Side-chain preferences of a minibinder against an iron dependent repressor from Methanomicrobiales

The binder covers a largely helical surface of the iron dependent repressor from Methanomicrobiales, where a small patch of aliphatic side chains lies among numerous acidic residues.

Target sequence: MRRKTTEEYIEIICLLERQEGRAQTGRIAEAIDVKPPSVTEMLRKLEQEGLIVYESYAGATLTPAGEEMARDLQRRHRTFADLLELLGVEGETAETDACQFEHHVSPETLERLRLFLEFLSESPDGQRCLAAFEEFQRHE

Starting binder, 63 residues: QKEFDLTERQRKFHEKNYKEVKKLVEKSGDPSKANEAIKEVTKKKPPRLRVIQFLFYRNLEAQ

Folding the sequences together gives this model.
């Protein structure tokens, strides 16, 4: 099963479970823009992998393993969105692109990026670096 | 309370989209068309953003 597809389903199931109690197949199909039979096939695969609990008429909820994956995805998303915001990317574009980045990053790259963002935002040297970058941008 | 951990910028863009959805629903004259309108407003956005928009819409309408 492709990493991006698995992760998108897990994110969607997490959001729907959190707000509606369970992730119904029809709601997932609307979100991912695929036909309900394709959603059902994927949900059975995710259950077989131990990521969700799926019941045909009750929908899906996350297992502890699925919840861990969802938390990791949210952390990846926030890190990239914060980066793009610091670069001056418009909010909706930053959010959209962060969704793309979160599925394709290795843990090592993400941790280094998180640390660099902390340096830029929390240290005097980092804050001076950001100010210099903003000055540089005014001459482009 | 389980909000979507939205930053202020994220909330602002979701609110902007919410207003666009409301305009489409009002133009249609049919309140049951909200999900179709949300899908249209978010049709080129990742599924994550579309789901957040659905949930955002539901939460505001429930108030």
């Amino acid at each position: 099963m492709r990493r991006k597809t698995t992760e998108e389903y897990i994110e969607i199931i997490c959001l729907l479970e959190r707000q509606e109690g369970r992730a119904q197949t029809g709601r997932i199909a609307e979100a991912i823009d695929v036909k309900p039979p394709s959603v059902t096939e994927m949900l059975r695969k995710l259950e077989q992998e131990g990521l969700i609990v799926y019941e045909s008429y009750a929908g899906a909820t996350l297992t502890p393993a699925g919840e861990e994956m969802a938390r990791d995805l949210q952390r990846r998303h926030r890190t990239f969105a914060d980066l793009l915001e610091l670069l001056g990317v418009e909010g909706e574009t930053a959010e959209t692109d962060a969704c793309q980045f979160e599925h394709h990053v290795s843990p090592e790259t993400l941790e280094r990026l998180r640390l660099f963002l902390e340096f830029l935002s929390e240290s005097p040297d980092g804050q001076r670096c950001l100010a210099a970058f903003e000055e540089f941008q005014r001459h482009e | 309370q389980k909000e979507f951990d939205l930053t202020e910028r994220q909330r602002k863009f979701h609110e902007k989209n919410y207003k666009e959805v409301k305009k489409l629903v009002e133009k249609s004259g049919d309140p049951s068309k909200a999900n179709e309108a949300i899908k249209e407003v978010t049709k080129k956005k990742p599924p994550r953003l579309r789901v957040i928009q659905f949930l955002f819409y539901r939460n505001l309408e429930a108030q």

On the target, I12, L15, L16, A31 and I32 form the nonpolar patch, bordered by E11, E20 and E30, while D82, E85, E92 and E95 make up a neighboring acidic region. The starting binder lays its third helix across the patch and presents its first helix to the acidic region. All structures and outcomes described here come from computational prediction, and none is measured. Each variant is made from, and compared with, the best design so far, called the parent.

1. R9Y with I52F ranks far lower than the parent. In the parent, binder R9 forms a salt bridge with target E85 and a hydrogen bond to the backbone of target V89, while binder I52 rests against target L15. The variant cannot be placed reliably on the target, so lost charge and added aromatic bulk are both possible causes.

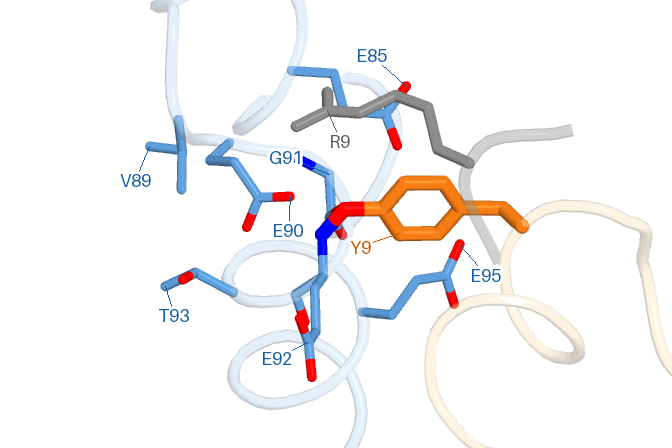
Binder edit R9Y near target E85, V89 and E95, with the old side chain in gray, the new one in orange and target residues in blue. The close-ups each come from a single predicted structure, whose polar contacts are dashed; a bond that most other predictions lack is treated as absent in the text.

2. R48D with R58L is predicted to be very harmful. Binder R48 pairs with target E11 and hydrogen-bonds to target H77, and binder R58 pairs with target E20. No dependable complex emerges after the edits, which remove both positive charges and probably bring a repelling carboxylate close to the target's acids.

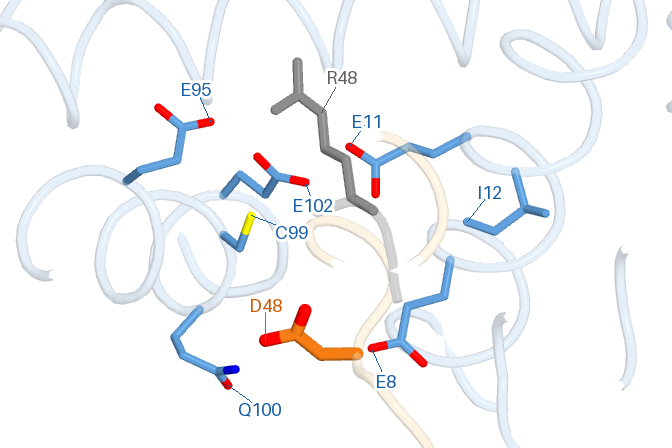
Binder edit R48D, overlaid on the parent's pose, near target E8, E11 and C99.

3. K39L with R48P is computed to be strongly unfavorable. Neither new residue can keep the old salt bridges, from binder K39 to target D33 and from binder R48 to target E11. Proline might also disturb the start of the third helix, although the modelled complex is too uncertain to show this.

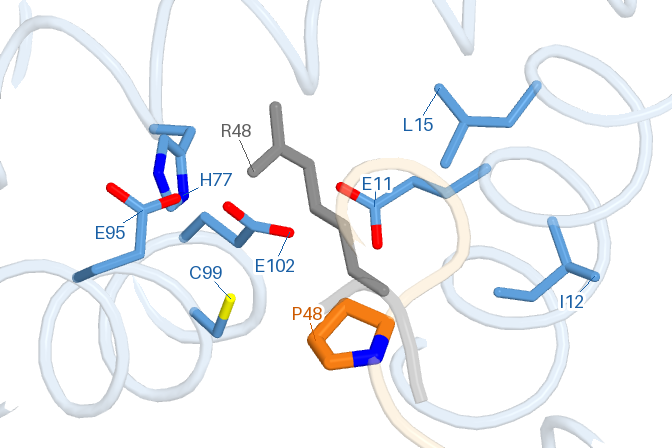
Binder edit R48P, overlaid on the parent's pose, near target E11, H77 and C99.

4. With F4N and R9E, predicted binding is reduced. The parent sets F4 against target Q19 and R9 against target E85, whereas the variant's placement is unresolved. Reversing a charge beside a glutamate is a plausible cost, but loss of the phenyl ring may contribute.

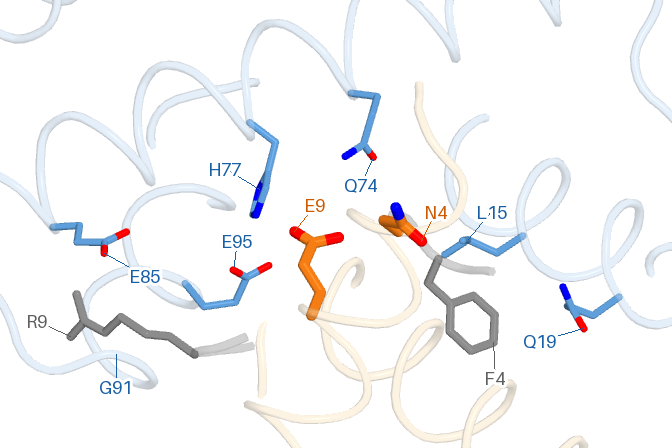
Binder edits R9E and F4N, overlaid on the parent's pose, with target Q19, E85 and E95.

5. L49N with R58T ranks much lower. Binder L49 lies against target E95 and T96, and binder R58 reaches target E20. The new contacts cannot be assigned, but asparagine presumably offers too little nonpolar surface, and threonine is too short and lacks the charge to replace the salt bridge.

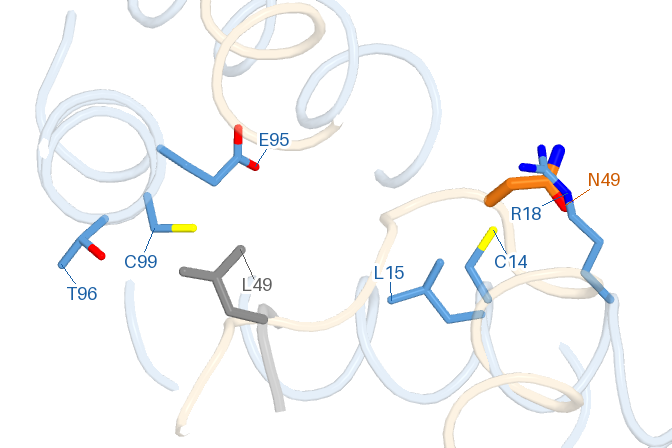
Binder edit L49N, overlaid on the parent's pose, near target E95, T96 and C99.

6. V51F with F54L is predicted to be harmful. Binder V51 sits among target I12, L15, L16 and A31, while binder F54 leans on target E30. The variant has no well-defined docking. A phenyl ring may be too large for the center of the patch, though its effect cannot be separated from that of F54L.

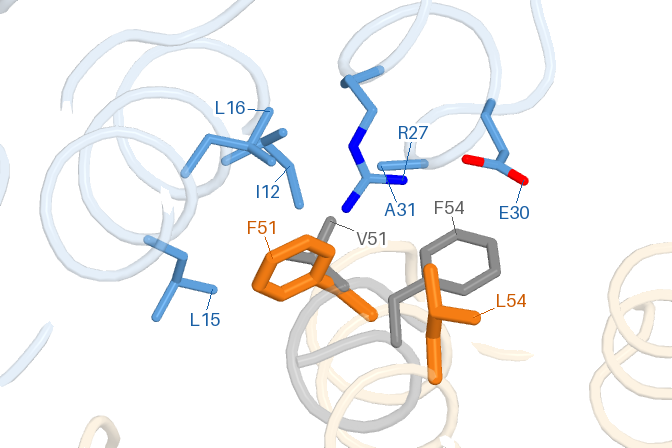
Binder edits V51F and F54L with target I12, L15, L16, E30 and A31.

7. R48I with V51L ranks higher and becomes the parent. Binder position 48 gives up its salt bridge to target E11 and hydrogen bond to target H77, and the isoleucine instead nestles against target E11, I12 and L15. Binder L51 keeps the neighbors that valine had. Elsewhere, binder R9 gains contacts with target A81, D82 and E95, while binder F13, P46 and P47 lose some packing. Fuller aliphatic coverage of the patch probably outweighs these losses, but the credit belongs to the edits jointly.

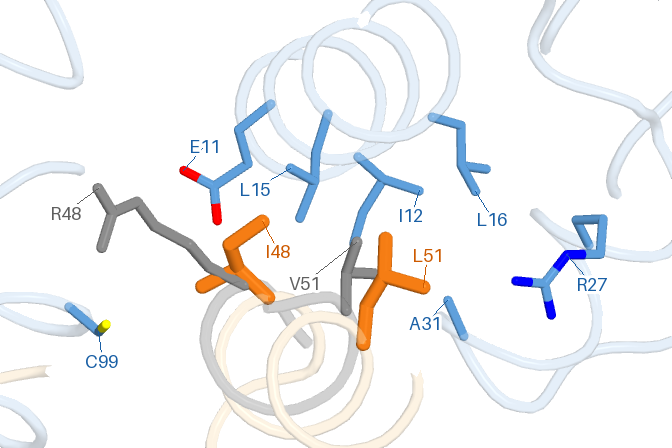
Binder edits R48I and V51L with target E11, I12, L15, L16 and A31.

8. E3K with E8K leaves predicted binding essentially unchanged, and the parent is retained. Binder position 3 goes from grazing target R18 and Q19 to a backbone hydrogen bond with Q19, and binder position 8 has no stable partner before or after. Added positive charge seems to matter little where side chains hardly engage the target.

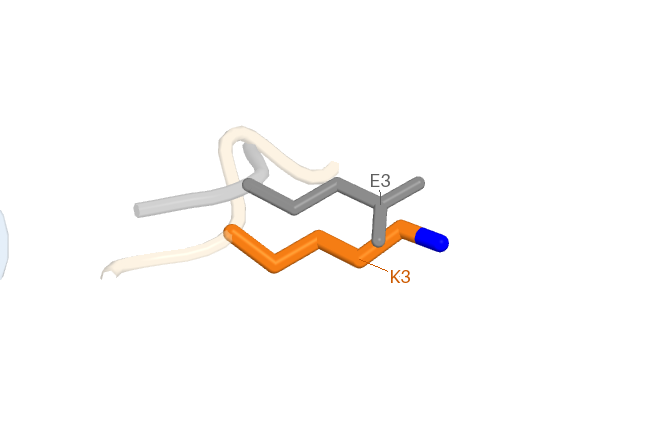
Binder edit E3K, with no target residue near enough to be drawn.

9. K16R with R58M is computed to be highly unfavorable. The parent has salt bridges from K16 to target E92 and from R58 to target E20, and the variant yields no trustworthy arrangement. Since K16R conserves charge, neutralizing position 58 is the likelier cause, though this is untested in isolation.

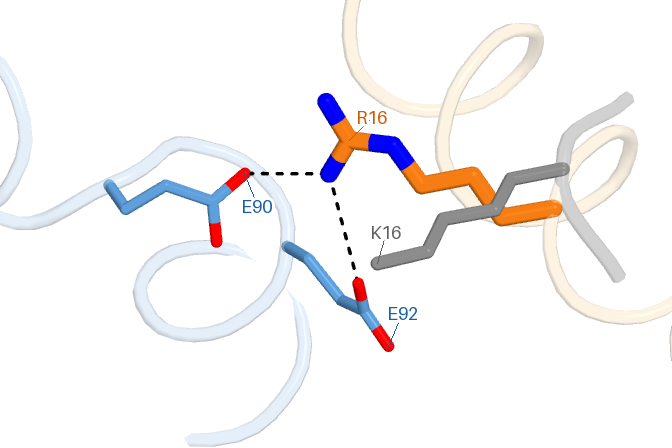
Binder edit K16R near target E90 and E92.

10. I52E with F54Q sharply reduces predicted binding. Binder I52 contacts target L15, whereas binder F54 has no persistent partner in this parent. The variant's position is uncertain, but a carboxylate beside a leucine on an already acidic surface could be costly both to bury and to bring close.

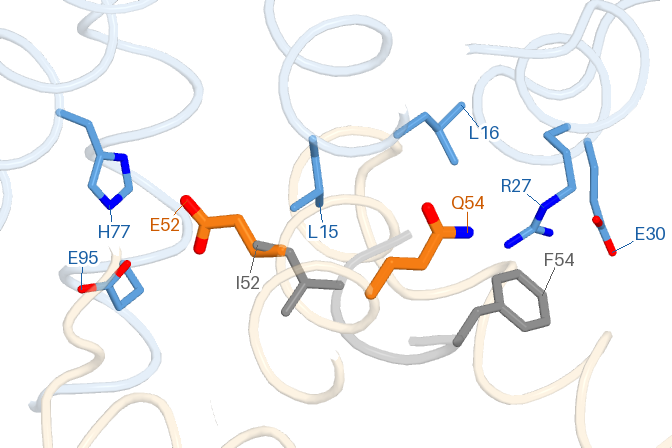
Binder edits I52E and F54Q, overlaid on the parent's pose, with target L15, E30 and E95.

11. P46V with P47D ranks far below the parent. At the entrance to the third helix, binder P46 touches target C99, and binder P47 touches target E8 and I32. With no reliable complex to inspect, possible explanations are a loosened turn and repulsion between the aspartate and target E8.

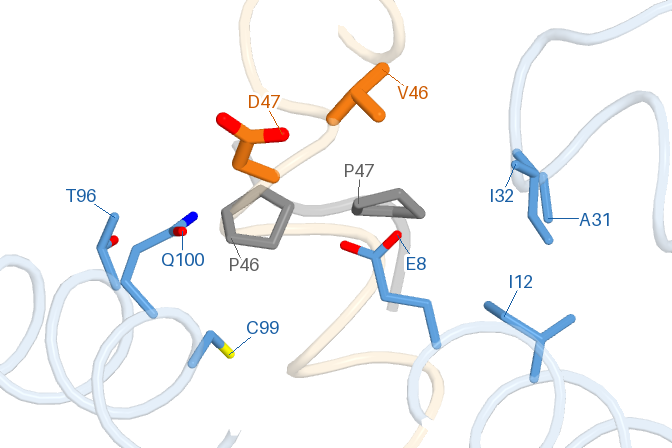
Binder edits P46V and P47D, overlaid on the parent's pose, with target E8, I32 and C99.

12. K39R with I52Q is predicted to be helpful, and both edits are carried forward. Binder K39 only brushes target E30, but the arginine forms a salt bridge with target D33. Binder Q52 keeps little of isoleucine's contact with target L15, and binder F13 regains target E95. The new ion pair may contribute, and close packing at position 52 appears dispensable.

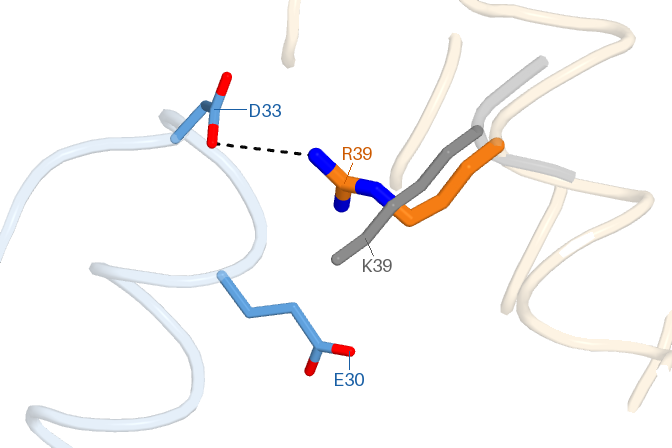
Binder edit K39R near target E30 and D33.

13. With F4L and F13M, predicted binding is improved, and this variant becomes the parent. Binder L4 still meets target Q19, and binder M13 still lies along target E92 and E95. Binder K2 gains a backbone hydrogen bond to target Q19, while binder L49 and L51 lose contact with target T96 and A31, respectively. Flexible side chains may fit more easily than rings, but the contacts do not clearly explain the gain.

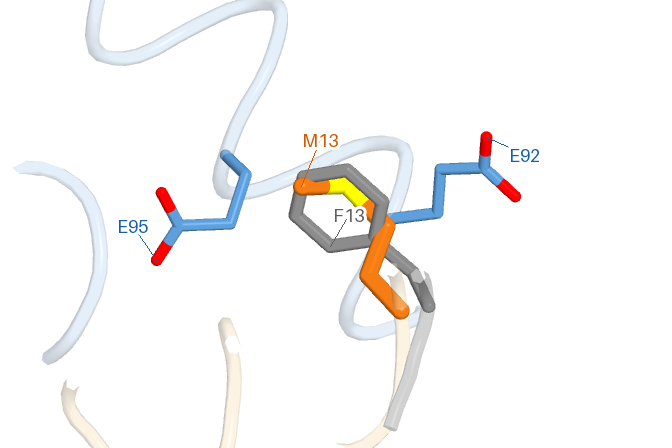
Binder edit F13M near target E92 and E95.

14. T7K with I48W is predicted to be severely harmful. Binder T7 scarcely reaches target E95, whereas binder I48 fits against target E11, I12 and L15. The variant finds no convincing placement. Crowding by the large indole is a reasonable suspicion, though an effect of the lysine cannot be excluded.

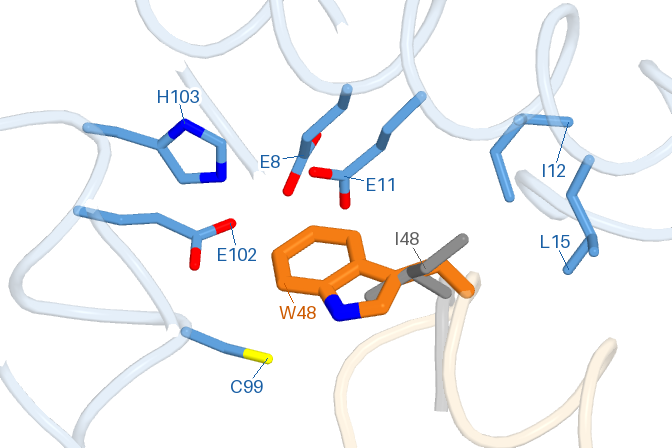
Binder edit I48W, overlaid on the parent's pose, near target E11, I12 and L15.

15. Q10T with R39K ranks lower. Binder T10 still touches target E95 but lacks glutamine's hydrogen bond to it. Binder R39, which in this parent hydrogen-bonds to the backbone of target E30, gives way to a lysine with no steady partner, and binder M13 slips off target E95. These losses apparently outweigh new contacts from binder K16 to target E92 and from binder L51 to target A31.

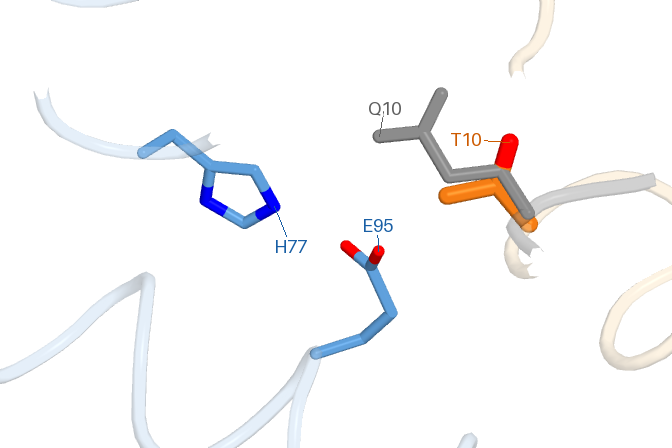
Binder edit Q10T near target H77 and E95.

16. E3Y with L49R is computed to be unfavorable. Binder L49 presses on target E95 and C99, whereas the arginine only skims these and target H77, forming no salt bridge. Binder Y3 gains a backbone hydrogen bond to target Q19 as binder K2 loses its own, and binder M13, K16 and L51 shift as in the preceding variant. Poorer packing at position 49 is a plausible cause.

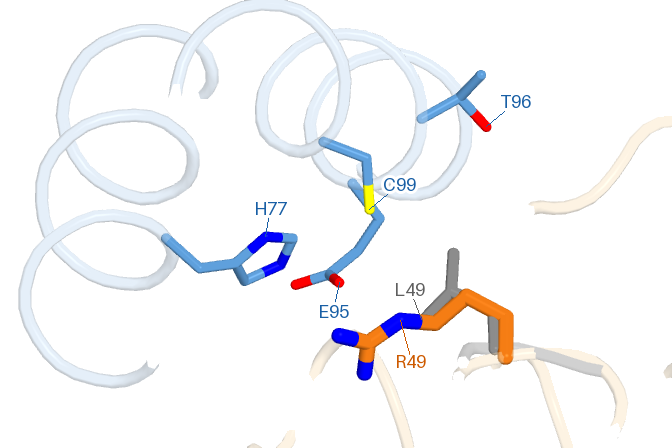
Binder edit L49R near target H77, E95, T96 and C99.

17. L49R with L51Q greatly reduces predicted binding. The parent's L49 covers target E95 and C99, and its L51 covers target I12, L15 and L16. Without these leucines, no credible complex is obtained. The drop exceeds that for L49R with E3Y, suggesting that a polar amide suits the nonpolar patch poorly.

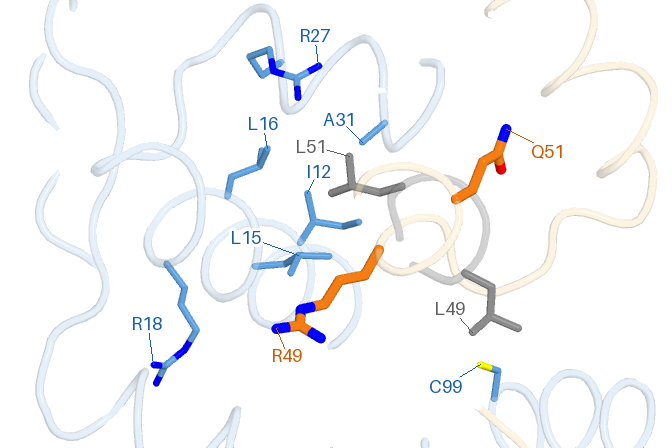
Binder edits L49R and L51Q, overlaid on the parent's pose, with target I12, L15, L16 and C99.

18. M13K with L51V ranks far lower. Binder M13 lies against target E92 and E95, and binder L51 against target I12, L15 and L16, but the variant's contacts are undetermined. Valine is accommodated in the starting design, so lysine may be a poor substitute for methionine despite the nearby acids. Reduced coverage of the patch could also contribute.

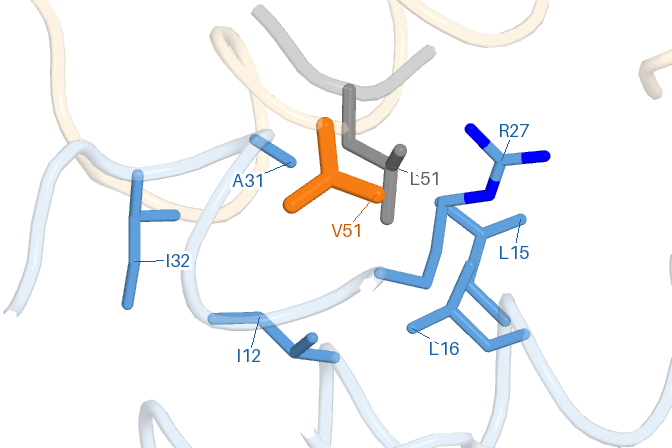
Binder edit L51V near target I12, L15, L16 and A31.

19. R9Y with L55P is computed to be very unfavorable. In the parent, R9 forms salt bridges with target D82, E85 and E95, and L55 rests on target L15 and Q19. The variant settles into no clear binding mode. Tyrosine cannot supply the charge, and proline probably distorts the third helix, so either edit could be responsible.

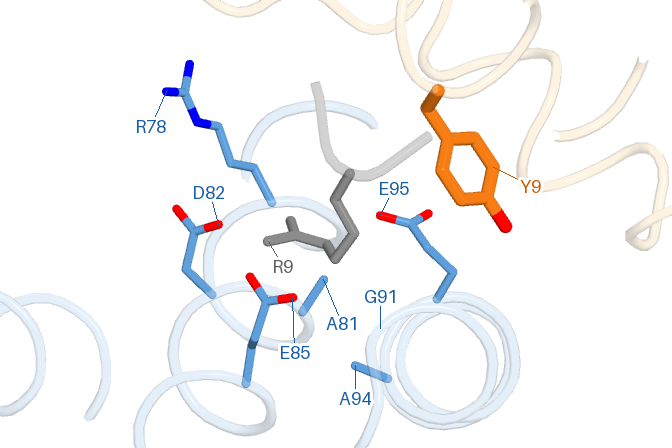
Binder edit R9Y, overlaid on the parent's pose, near target D82, E85 and E95.

The best design overall is variant 13, which carries F4L, F13M, K39R, R48I, V51L and I52Q. It ranks far higher than the start, and its interface is predicted with confidence.

Final sequence: QKELDLTERQRKMHEKNYKEVKKLVEKSGDPSKANEAIREVTKKKPPILRLQQFLFYRNLEAQ

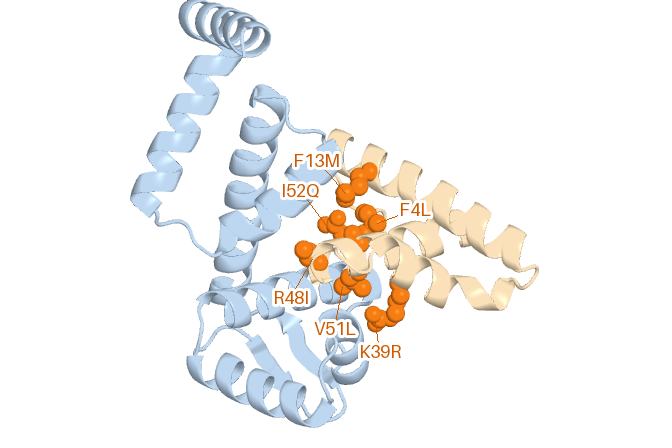
The final complex, with the target in pale blue, the binder in pale orange and side chains that differ from the start as orange spheres.

The predictions favor a binder that covers the target's nonpolar patch with medium-sized aliphatic side chains. Binder I48, L51 and L55 do this around target I12, L15 and L16, while binder L49 extends the packing to target E95 and C99, and binder P46 and P47 lead into the helix. At the periphery, the preferred design has leucine at binder position 4, methionine at 13 and a neutral glutamine at 52.

Around this core, the predictions favor long polar side chains that reach specific partners: binder R9 among target D82, E85 and E95, binder Q10 at target E95, binder R39 near target E30 and D33, and binder R58 at target E20. Because every variant combines edits, these individual preferences remain inferences. They argue against removing the binder's arginines at 9 and 58, placing large aromatics at 48, 51 or 52, adding acids at 9, 47, 48 or 52, making 13, 49 or 51 polar, or introducing further prolines into the third helix.